The target was a response regulator from the Rhizobium/Agrobacterium group.

Target sequence: MTEKPLHVLVAEKQALIAIEIEVVLTEVAGGKITVCLPRDMPLRLSETRYDVVLIDATIMPEQNRTRFDLIRSHDAGVVFLTSFDEVPGFNQPEPGFALLTKPFDEQRLLAAVFEAAANRDPMGTGSETKIKGNGADQGPNR

Starting minibinder, 65 residues: LGGYTEAELIELIKEYARAYFKSRGLSPPRTAEAYEAAARLVLSVVLESPEERRLFEEFLRRRAQ

Modelled complex:
Amino acid sequence: MTEKPLHVLVAEKQALIAIEIEVVLTEVAGGKITVCLPRDMPLRLSETRYDVVLIDATIMPEQNRTRFDLIRSHDAGVVFLTSFDEVPGFNQPEPGFALLTKPFDEQRLLAAVFEAAANRDPMGTGSETKIKGNGADQGPNR
Amino acid sequence: LGGYTEAELIELIKEYARAYFKSRGLSPPRTAEAYEAAARLVLSVVLESPEERRLFEEFLRRRAQ
């Protein structure tokens, strides 16, 4: 089985940051990278398949949840870019979730992308569990 | 941005990007072709986004001093 390059959507409004991510993922990991503004992310998701989406976290927990659920509904992992080591609305592990703190280096970026991709199906088998119908559960702290 | 040709803007955008990568401690594009493509994408965003244009124009002012 040949290892396929990851197809990554970068939904980042700061152009230089988006290009940096594209350069690192293309040149170091051999990925296929598409860049868009965050507002165009739903359209891009409807047009093609992605393995991972990188998007800025917002201060609004509900907006982060809505974006996460949308991306996961297309079977892609999510890397949230954040300045504060947390993503509002996320305080427990979830399939396909990863966090990347700004500023980041190449190793942190690659690790977050691969984690988000791998965690879409963390068991890596055909016995994966269906996602609950009500989205994320409000569980206790880890 | 008045007074600059497109070719001049591309070279200034490359300088802007290099300064950014250096300030972040991050790797720049490794080939001239990748750098050119990146610069053209940044320019298109600068031309369309008032926020991004203001940041680039501030870079130009500092450079001119």

All structures and binding effects described here were predicted by computation, and none was measured in an experiment.

## Candidate 1: Phe21Lys/Leu41Tyr

For Phe21Lys/Leu41Tyr, predicted binding was lower than for the starting design, which remained the current lead. Phe21, in the binder's first helix, had rested against target Glu20, while Leu41, in the second, only grazed target Ile19. The variant could not be placed reliably on the target, and neither substitution could be blamed alone.

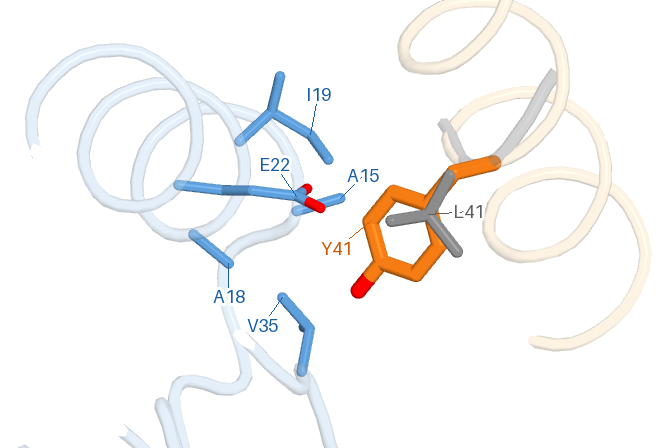
Leu41Tyr is overlaid on the earlier pose near target Ala15, Ile19 and Val35, with the old side chain gray, the new one orange and target residues blue. In every panel, a dashed line is a polar contact in that particular model; the text counts only contacts that most of the models share.

## Candidate 2: Tyr16Phe

In the presence of Tyr16Phe, modelled binding appeared diminished. Tyr16, in the first helix, had packed against target Leu16. Phenylalanine keeps the ring and lacks only the hydroxyl, but with no dependable pose for the variant, the contacts did not explain why that mattered.

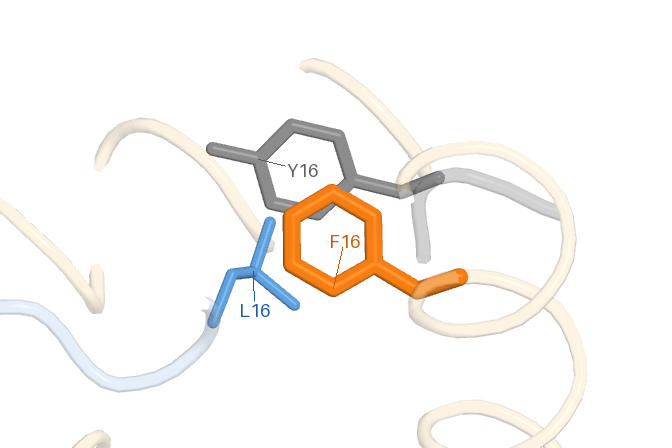
Tyr16Phe is shown beside target Leu16.

## Candidate 3: Tyr20Val/Arg24Ala

In the Tyr20Val/Arg24Ala variant, the predicted interaction was weakened. Both substitutions shortened first-helix side chains: Tyr20 had lain against target Leu16, and Arg24 had just reached target Pro103. The variant's placement was uncertain, so reduced coverage of that leucine was only one possible cause.

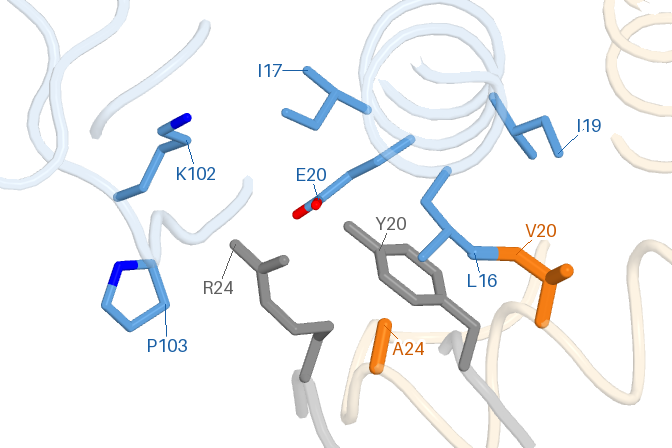
Tyr20Val/Arg24Ala is shown with target Leu16, Glu20 and Pro103.

## Candidate 4: Val42Phe

With Val42Phe, binding was expected to be poorer. Val42, in the second helix, had fitted against target Ala15 and Leu16. No reliable pose emerged with phenylalanine, whose ring may have been too bulky for this closely packed spot.

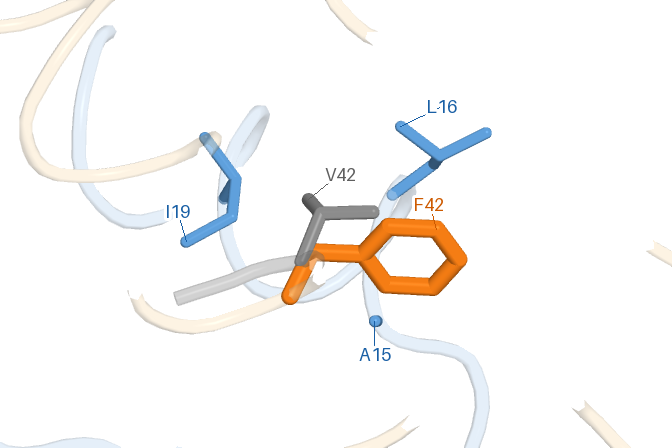
Val42Phe is overlaid on the earlier pose near target Ala15, Leu16 and Ile19.

## Candidate 5: Tyr16Phe/Arg24Trp

The Tyr16Phe/Arg24Trp variant was predicted to be a weaker binder than the current lead. It altered the residues beside target Leu16 and Pro103, and its new contacts could not be assigned. Tyr16Phe had already been unfavorable alone, so the tryptophan evidently did not rescue it.

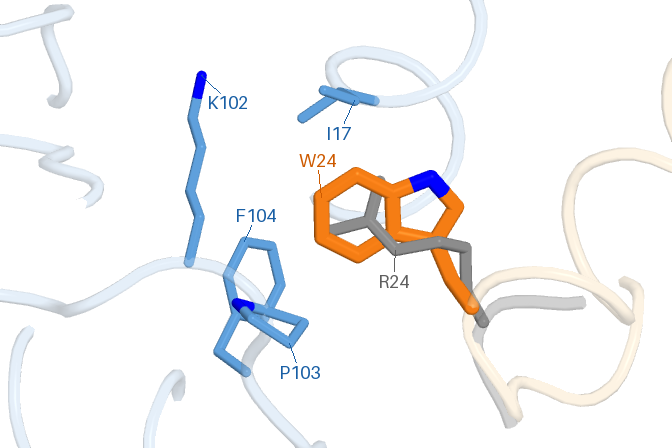
Arg24Trp is overlaid on the earlier pose near target Lys102, Pro103 and Phe104.

## Candidate 6: Gly2Ser

For Gly2Ser, computed binding held steady. Neither residue made a lasting target contact from this loop at the binder's N-terminus, which probably explained the tolerance. The substitution was not kept.

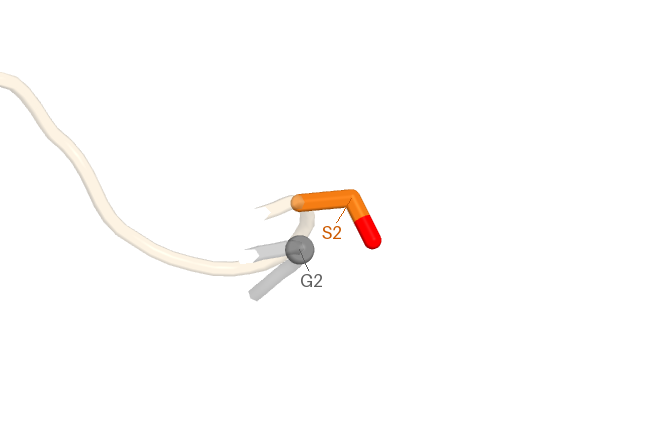
Gly2Ser is shown with the old binder overlaid on the new pose and no target residue close enough to draw.

## Candidate 7: Tyr20Ala

In the presence of Tyr20Ala, predicted binding appeared reduced. The ring that had covered target Leu16 was gone, and the variant had no well-defined pose. Unlike the earlier pair, this substitution isolated binder position 20 and suggested that its large side chain supported the interface.

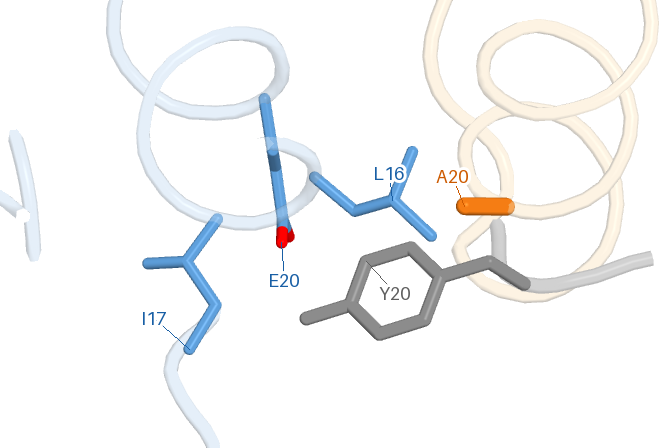
Tyr20Ala is shown with target Leu16, Ile17 and Glu20.

## Candidate 8: Glu52Ser

In the Glu52Ser variant, the modelled interaction was weakened. Glu52, in the third helix, had leaned on target Gln14. Serine may have been too short to do the same, although its placement was unresolved. The starting design remained the current lead.

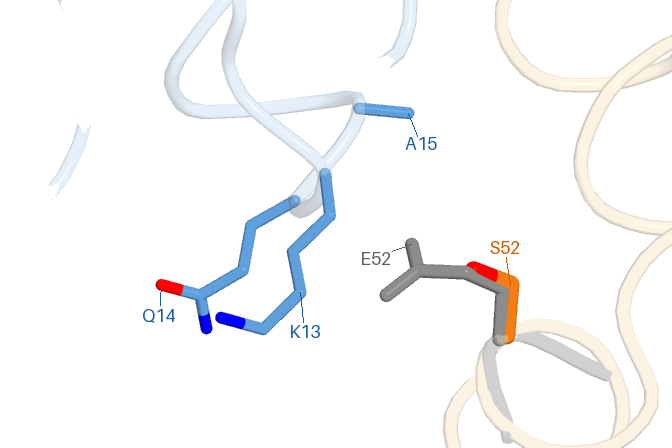
Glu52Ser is overlaid on the earlier pose near target Lys13, Gln14 and Ala15.

## Candidate 9: Ala17Ile/Arg30Lys

With Ala17Ile/Arg30Lys, binding was expected to be far better, and this variant became the current lead. Position 17, in the first helix, only brushed target Leu16 both before and after. In the binder loop that follows, Arg30 had packed against target Glu27 and formed a salt bridge with it, whereas Lys30 hardly reached it.

These contacts did not explain so large a gain. Isoleucine might have improved packing within the binder, but the two substitutions were not separated here.

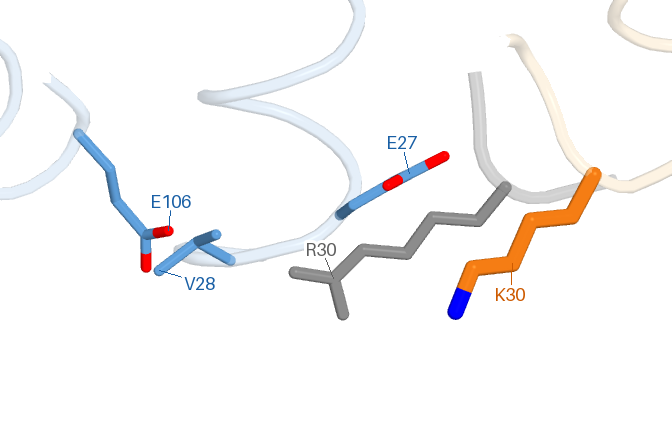
Arg30Lys is shown with target Glu27, Val28 and Glu106.

## Candidate 10: Tyr20Met/Leu26Arg

The Tyr20Met/Leu26Arg variant was predicted to be a far weaker binder than the current lead. In the lead, Tyr20 packed against target Leu16 and Glu20 and hydrogen-bonded to the latter, which the binder's loop residue Leu26 also touched. The variant gave no trustworthy pose. Methionine has neither ring nor hydroxyl, so the result fitted the earlier losses on replacing Tyr20, though the arginine's share was unknown.

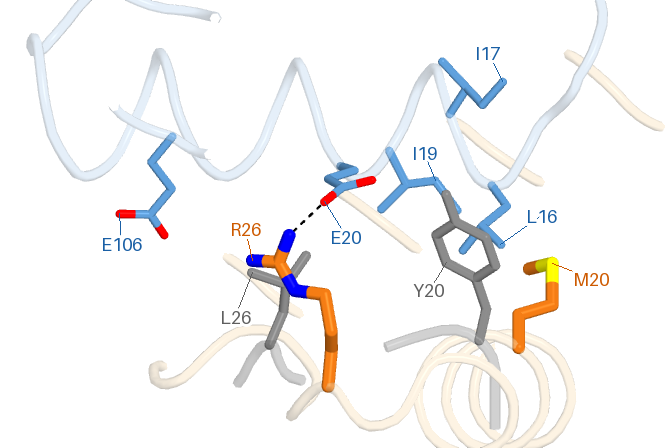
Tyr20Met/Leu26Arg is shown with target Leu16, Glu20 and Glu106.

## Candidate 11: Glu52Ser

For Glu52Ser, now made in the current lead, predicted binding was far lower. Here Glu52 had both contacted target Gln14 and hydrogen-bonded to the backbone of target Ala15. Serine bonded instead to the backbone of target Lys13, apparently a poor exchange. A carboxylate suits the exposed backbone amides at the start of a helix, where that alanine sits, which may be why glutamate was preferred in both backgrounds.

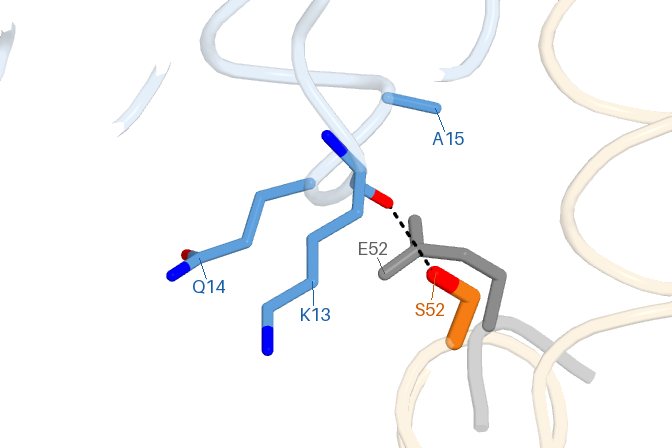
Glu52Ser is shown with target Lys13, Gln14 and Ala15.

## Candidate 12: Leu26Arg/Glu48Ser

In the presence of Leu26Arg/Glu48Ser, modelled binding appeared enhanced, and both substitutions were carried forward. Where Leu26 had rested on target Glu20, Arg26 lay against target Val24 and formed salt bridges with target Glu27 and Glu106. Binder Arg24 also gained packing against target Glu20. In the second helix, Glu48 had skimmed target Leu37, and Ser48 made no consistent contact at this stage.

A positive charge amid acidic target residues was a plausible source of the gain, but neither substitution was tested alone.

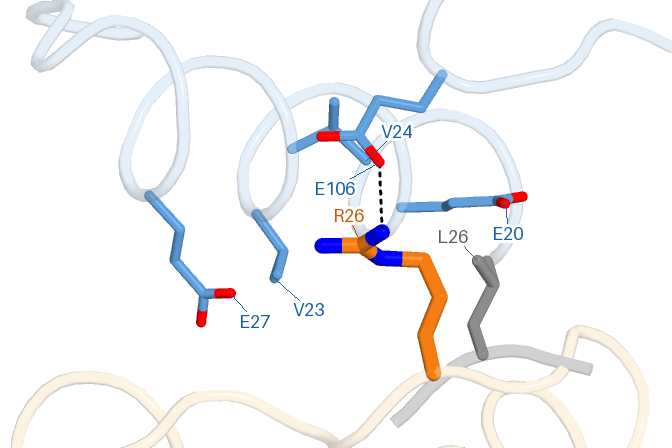
Leu26Arg is shown with target Glu20, Val24, Glu27 and Glu106.

## Candidate 13: Leu41Tyr

In the Leu41Tyr variant, the predicted interaction was strengthened, making it the current lead. Leu41 had by now packed against target Val35. Tyrosine kept that contact, added target Ile19 and Cys36, and hydrogen-bonded to the cysteine's backbone. Meanwhile, binder Arg26 traded its salt bridge with target Glu27 for one with target Glu20.

The ring seemed to span the target's helix and neighboring strand while providing a polar anchor. The same substitution had been part of the unfavorable first candidate, where Phe21Lys or the different background may have hidden its value.

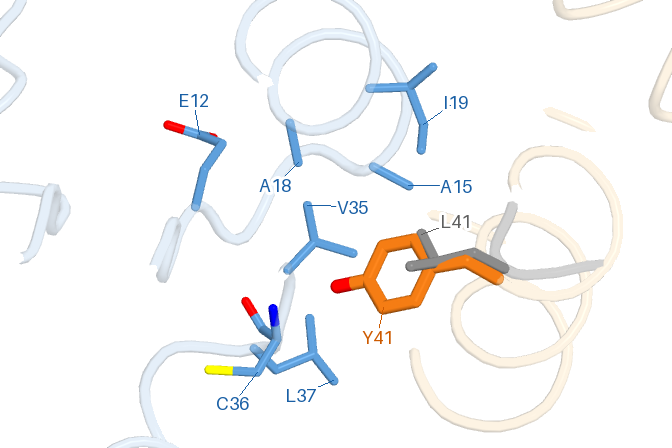
Leu41Tyr is shown with target Ile19, Val35 and Cys36.

## Candidate 14: Ala39Gly

With Ala39Gly, binding was expected to be comparable. This second-helix position had no persistent target contact with either residue. Glycine tends to destabilize helices, but no cost was evident, and the current lead kept its alanine.

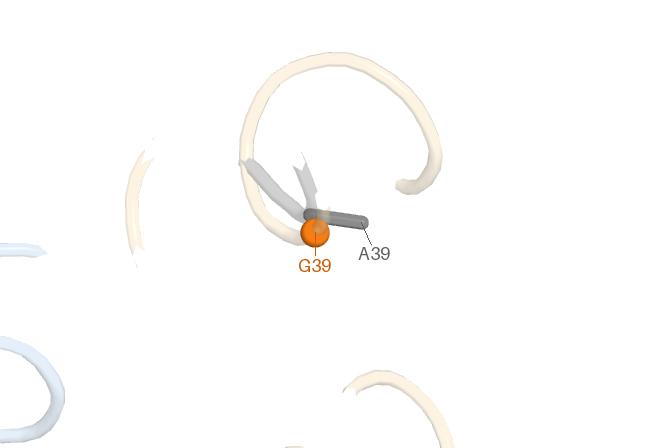
Ala39Gly is shown with no target residue near enough to draw.

## Candidate 15: Lys30Arg

The Lys30Arg variant was about equal to the current lead in predicted binding, and lysine stayed. Lys30 now packed against target Glu27, and restoring arginine added a salt bridge without clear benefit, perhaps because exposed charges are already well solvated by water. This reversal hinted that Ala17Ile had driven the large earlier gain, although the background had since changed.

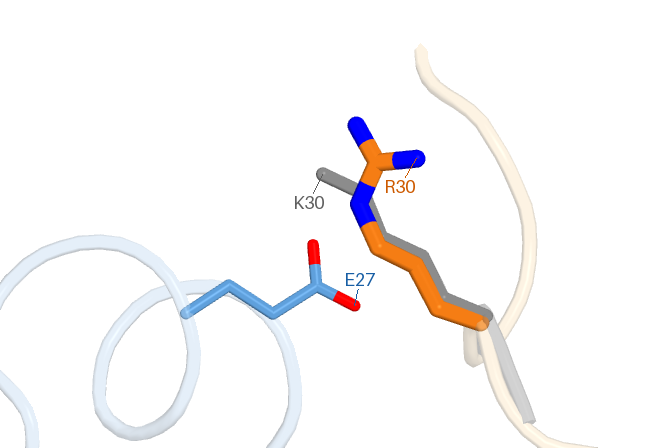
Lys30Arg is shown beside target Glu27.

## Candidate 16: Phe21Asp/Ser27Met

For Phe21Asp/Ser27Met, computed binding was far lower. Phe21 had covered target Ile19, Glu20 and Val23, and loop residue Ser27 had lightly touched that valine. Neither replacement held a target contact. Packing was also lost between binder Pro29 and target Val23, binder Lys30 and target Glu27, and binder Tyr41 and target Cys36.

Aspartate was the likelier cause, since it removed a hydrophobic ring and put a negative charge near target Glu20, but a contribution from methionine could not be excluded.

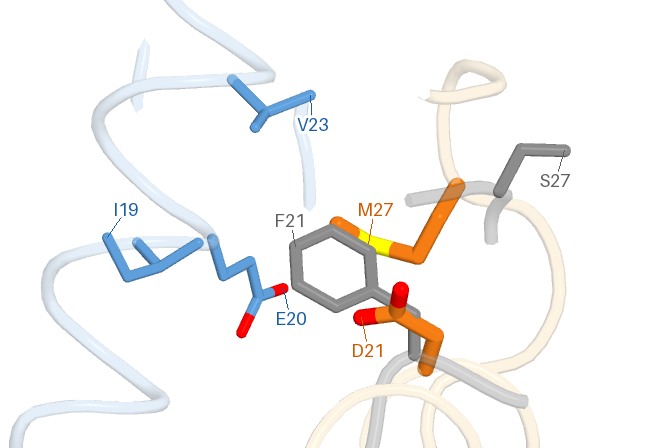
Phe21Asp/Ser27Met is shown with target Ile19, Glu20 and Val23.

## Candidate 17: Ile10Leu/Ala37Arg

In the presence of Ile10Leu/Ala37Arg, modelled binding appeared unaffected. These positions, in the first and second helices, made no regular target contact before or after. Binder Tyr20 picked up packing against target Ile17 without an evident advantage, and the pair was not adopted.

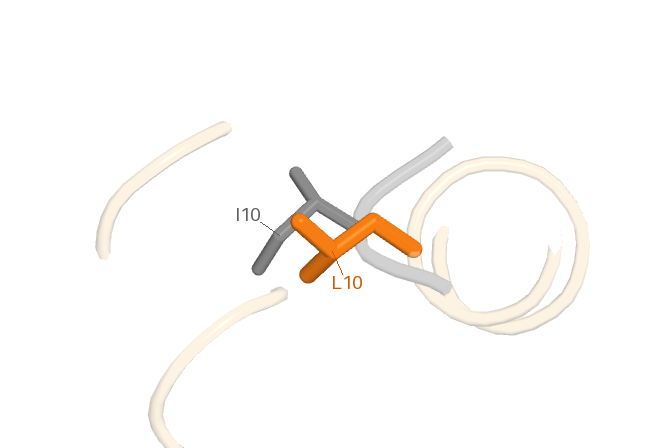
Ile10Leu is shown with no target residue within drawing range.

## Candidate 18: Arg24Lys

In the Arg24Lys variant, the predicted interaction was preserved. Arg24 had packed against target Glu20, formed a salt bridge with it and hydrogen-bonded to the backbone of target Phe104. Lysine only grazed the glutamate, so the contacts did not account for the tolerance, though retaining the positive charge may have sufficed. The current lead kept arginine.

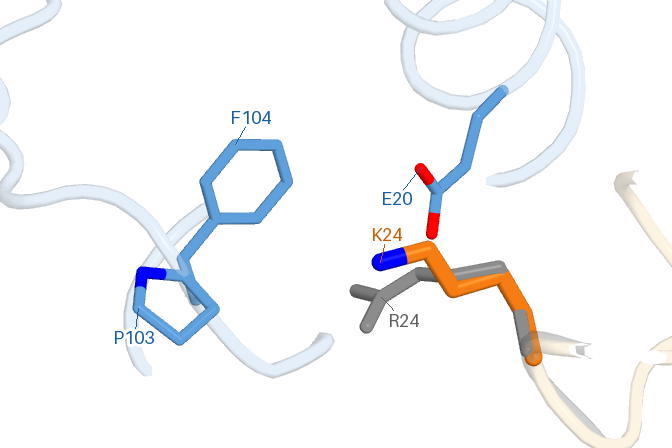
Arg24Lys is shown with target Glu20, Pro103 and Phe104.

## The best design and what the predictions favor

Candidate 13 ranked best overall. It carried Ala17Ile/Leu26Arg/Arg30Lys/Leu41Tyr/Glu48Ser and was predicted to bind far better than the starting design, through a confidently modelled interface.

Final sequence: LGGYTEAELIELIKEYIRAYFKSRGRSPPKTAEAYEAAARYVLSVVLSSPEERRLFEEFLRRRAQ

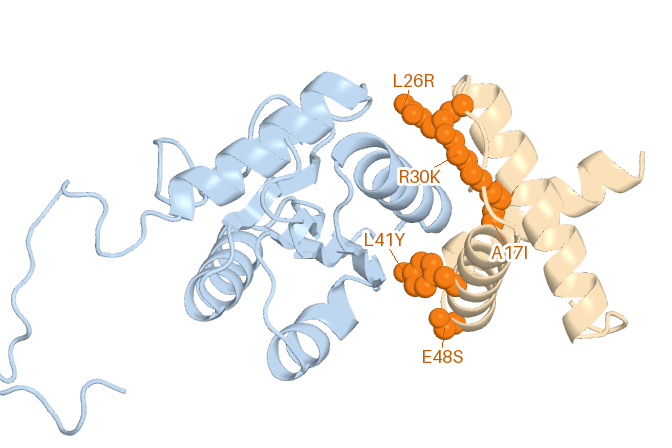
The final complex is shown with the target pale blue, the binder pale orange and the side chains that differ from the start as orange spheres.

The predictions favored hydrophobic coverage of the target helix bearing Ala15, Leu16, Ile19 and Val23. The binder supplied this with aromatic rings at Tyr16, Tyr20 and Phe21 and compact side chains at Pro29, Ala38, Val42 and Val45. Its Tyr41 extended the interface to the backbone of the adjacent target strand, and its Ile17 probably helped despite little direct contact.

Around that core, the models favored positive side chains at binder positions 24, 26 and 30, facing target Glu20 and Glu27, with lysine and arginine about equally acceptable at 24 and 30. They also favored glutamate at binder position 52, bonded to the backbone of target Ala15. Binder Ser48 hydrogen-bonded to target Arg39 in the final model, though its own contribution was untested.

The predictions argued against removing the hydroxyl of binder Tyr16, replacing Tyr20, putting a bulky ring in place of Val42 or shortening Glu52 to serine. On the evidence of paired substitutions, they also disfavored a charge of either sign in place of binder Phe21.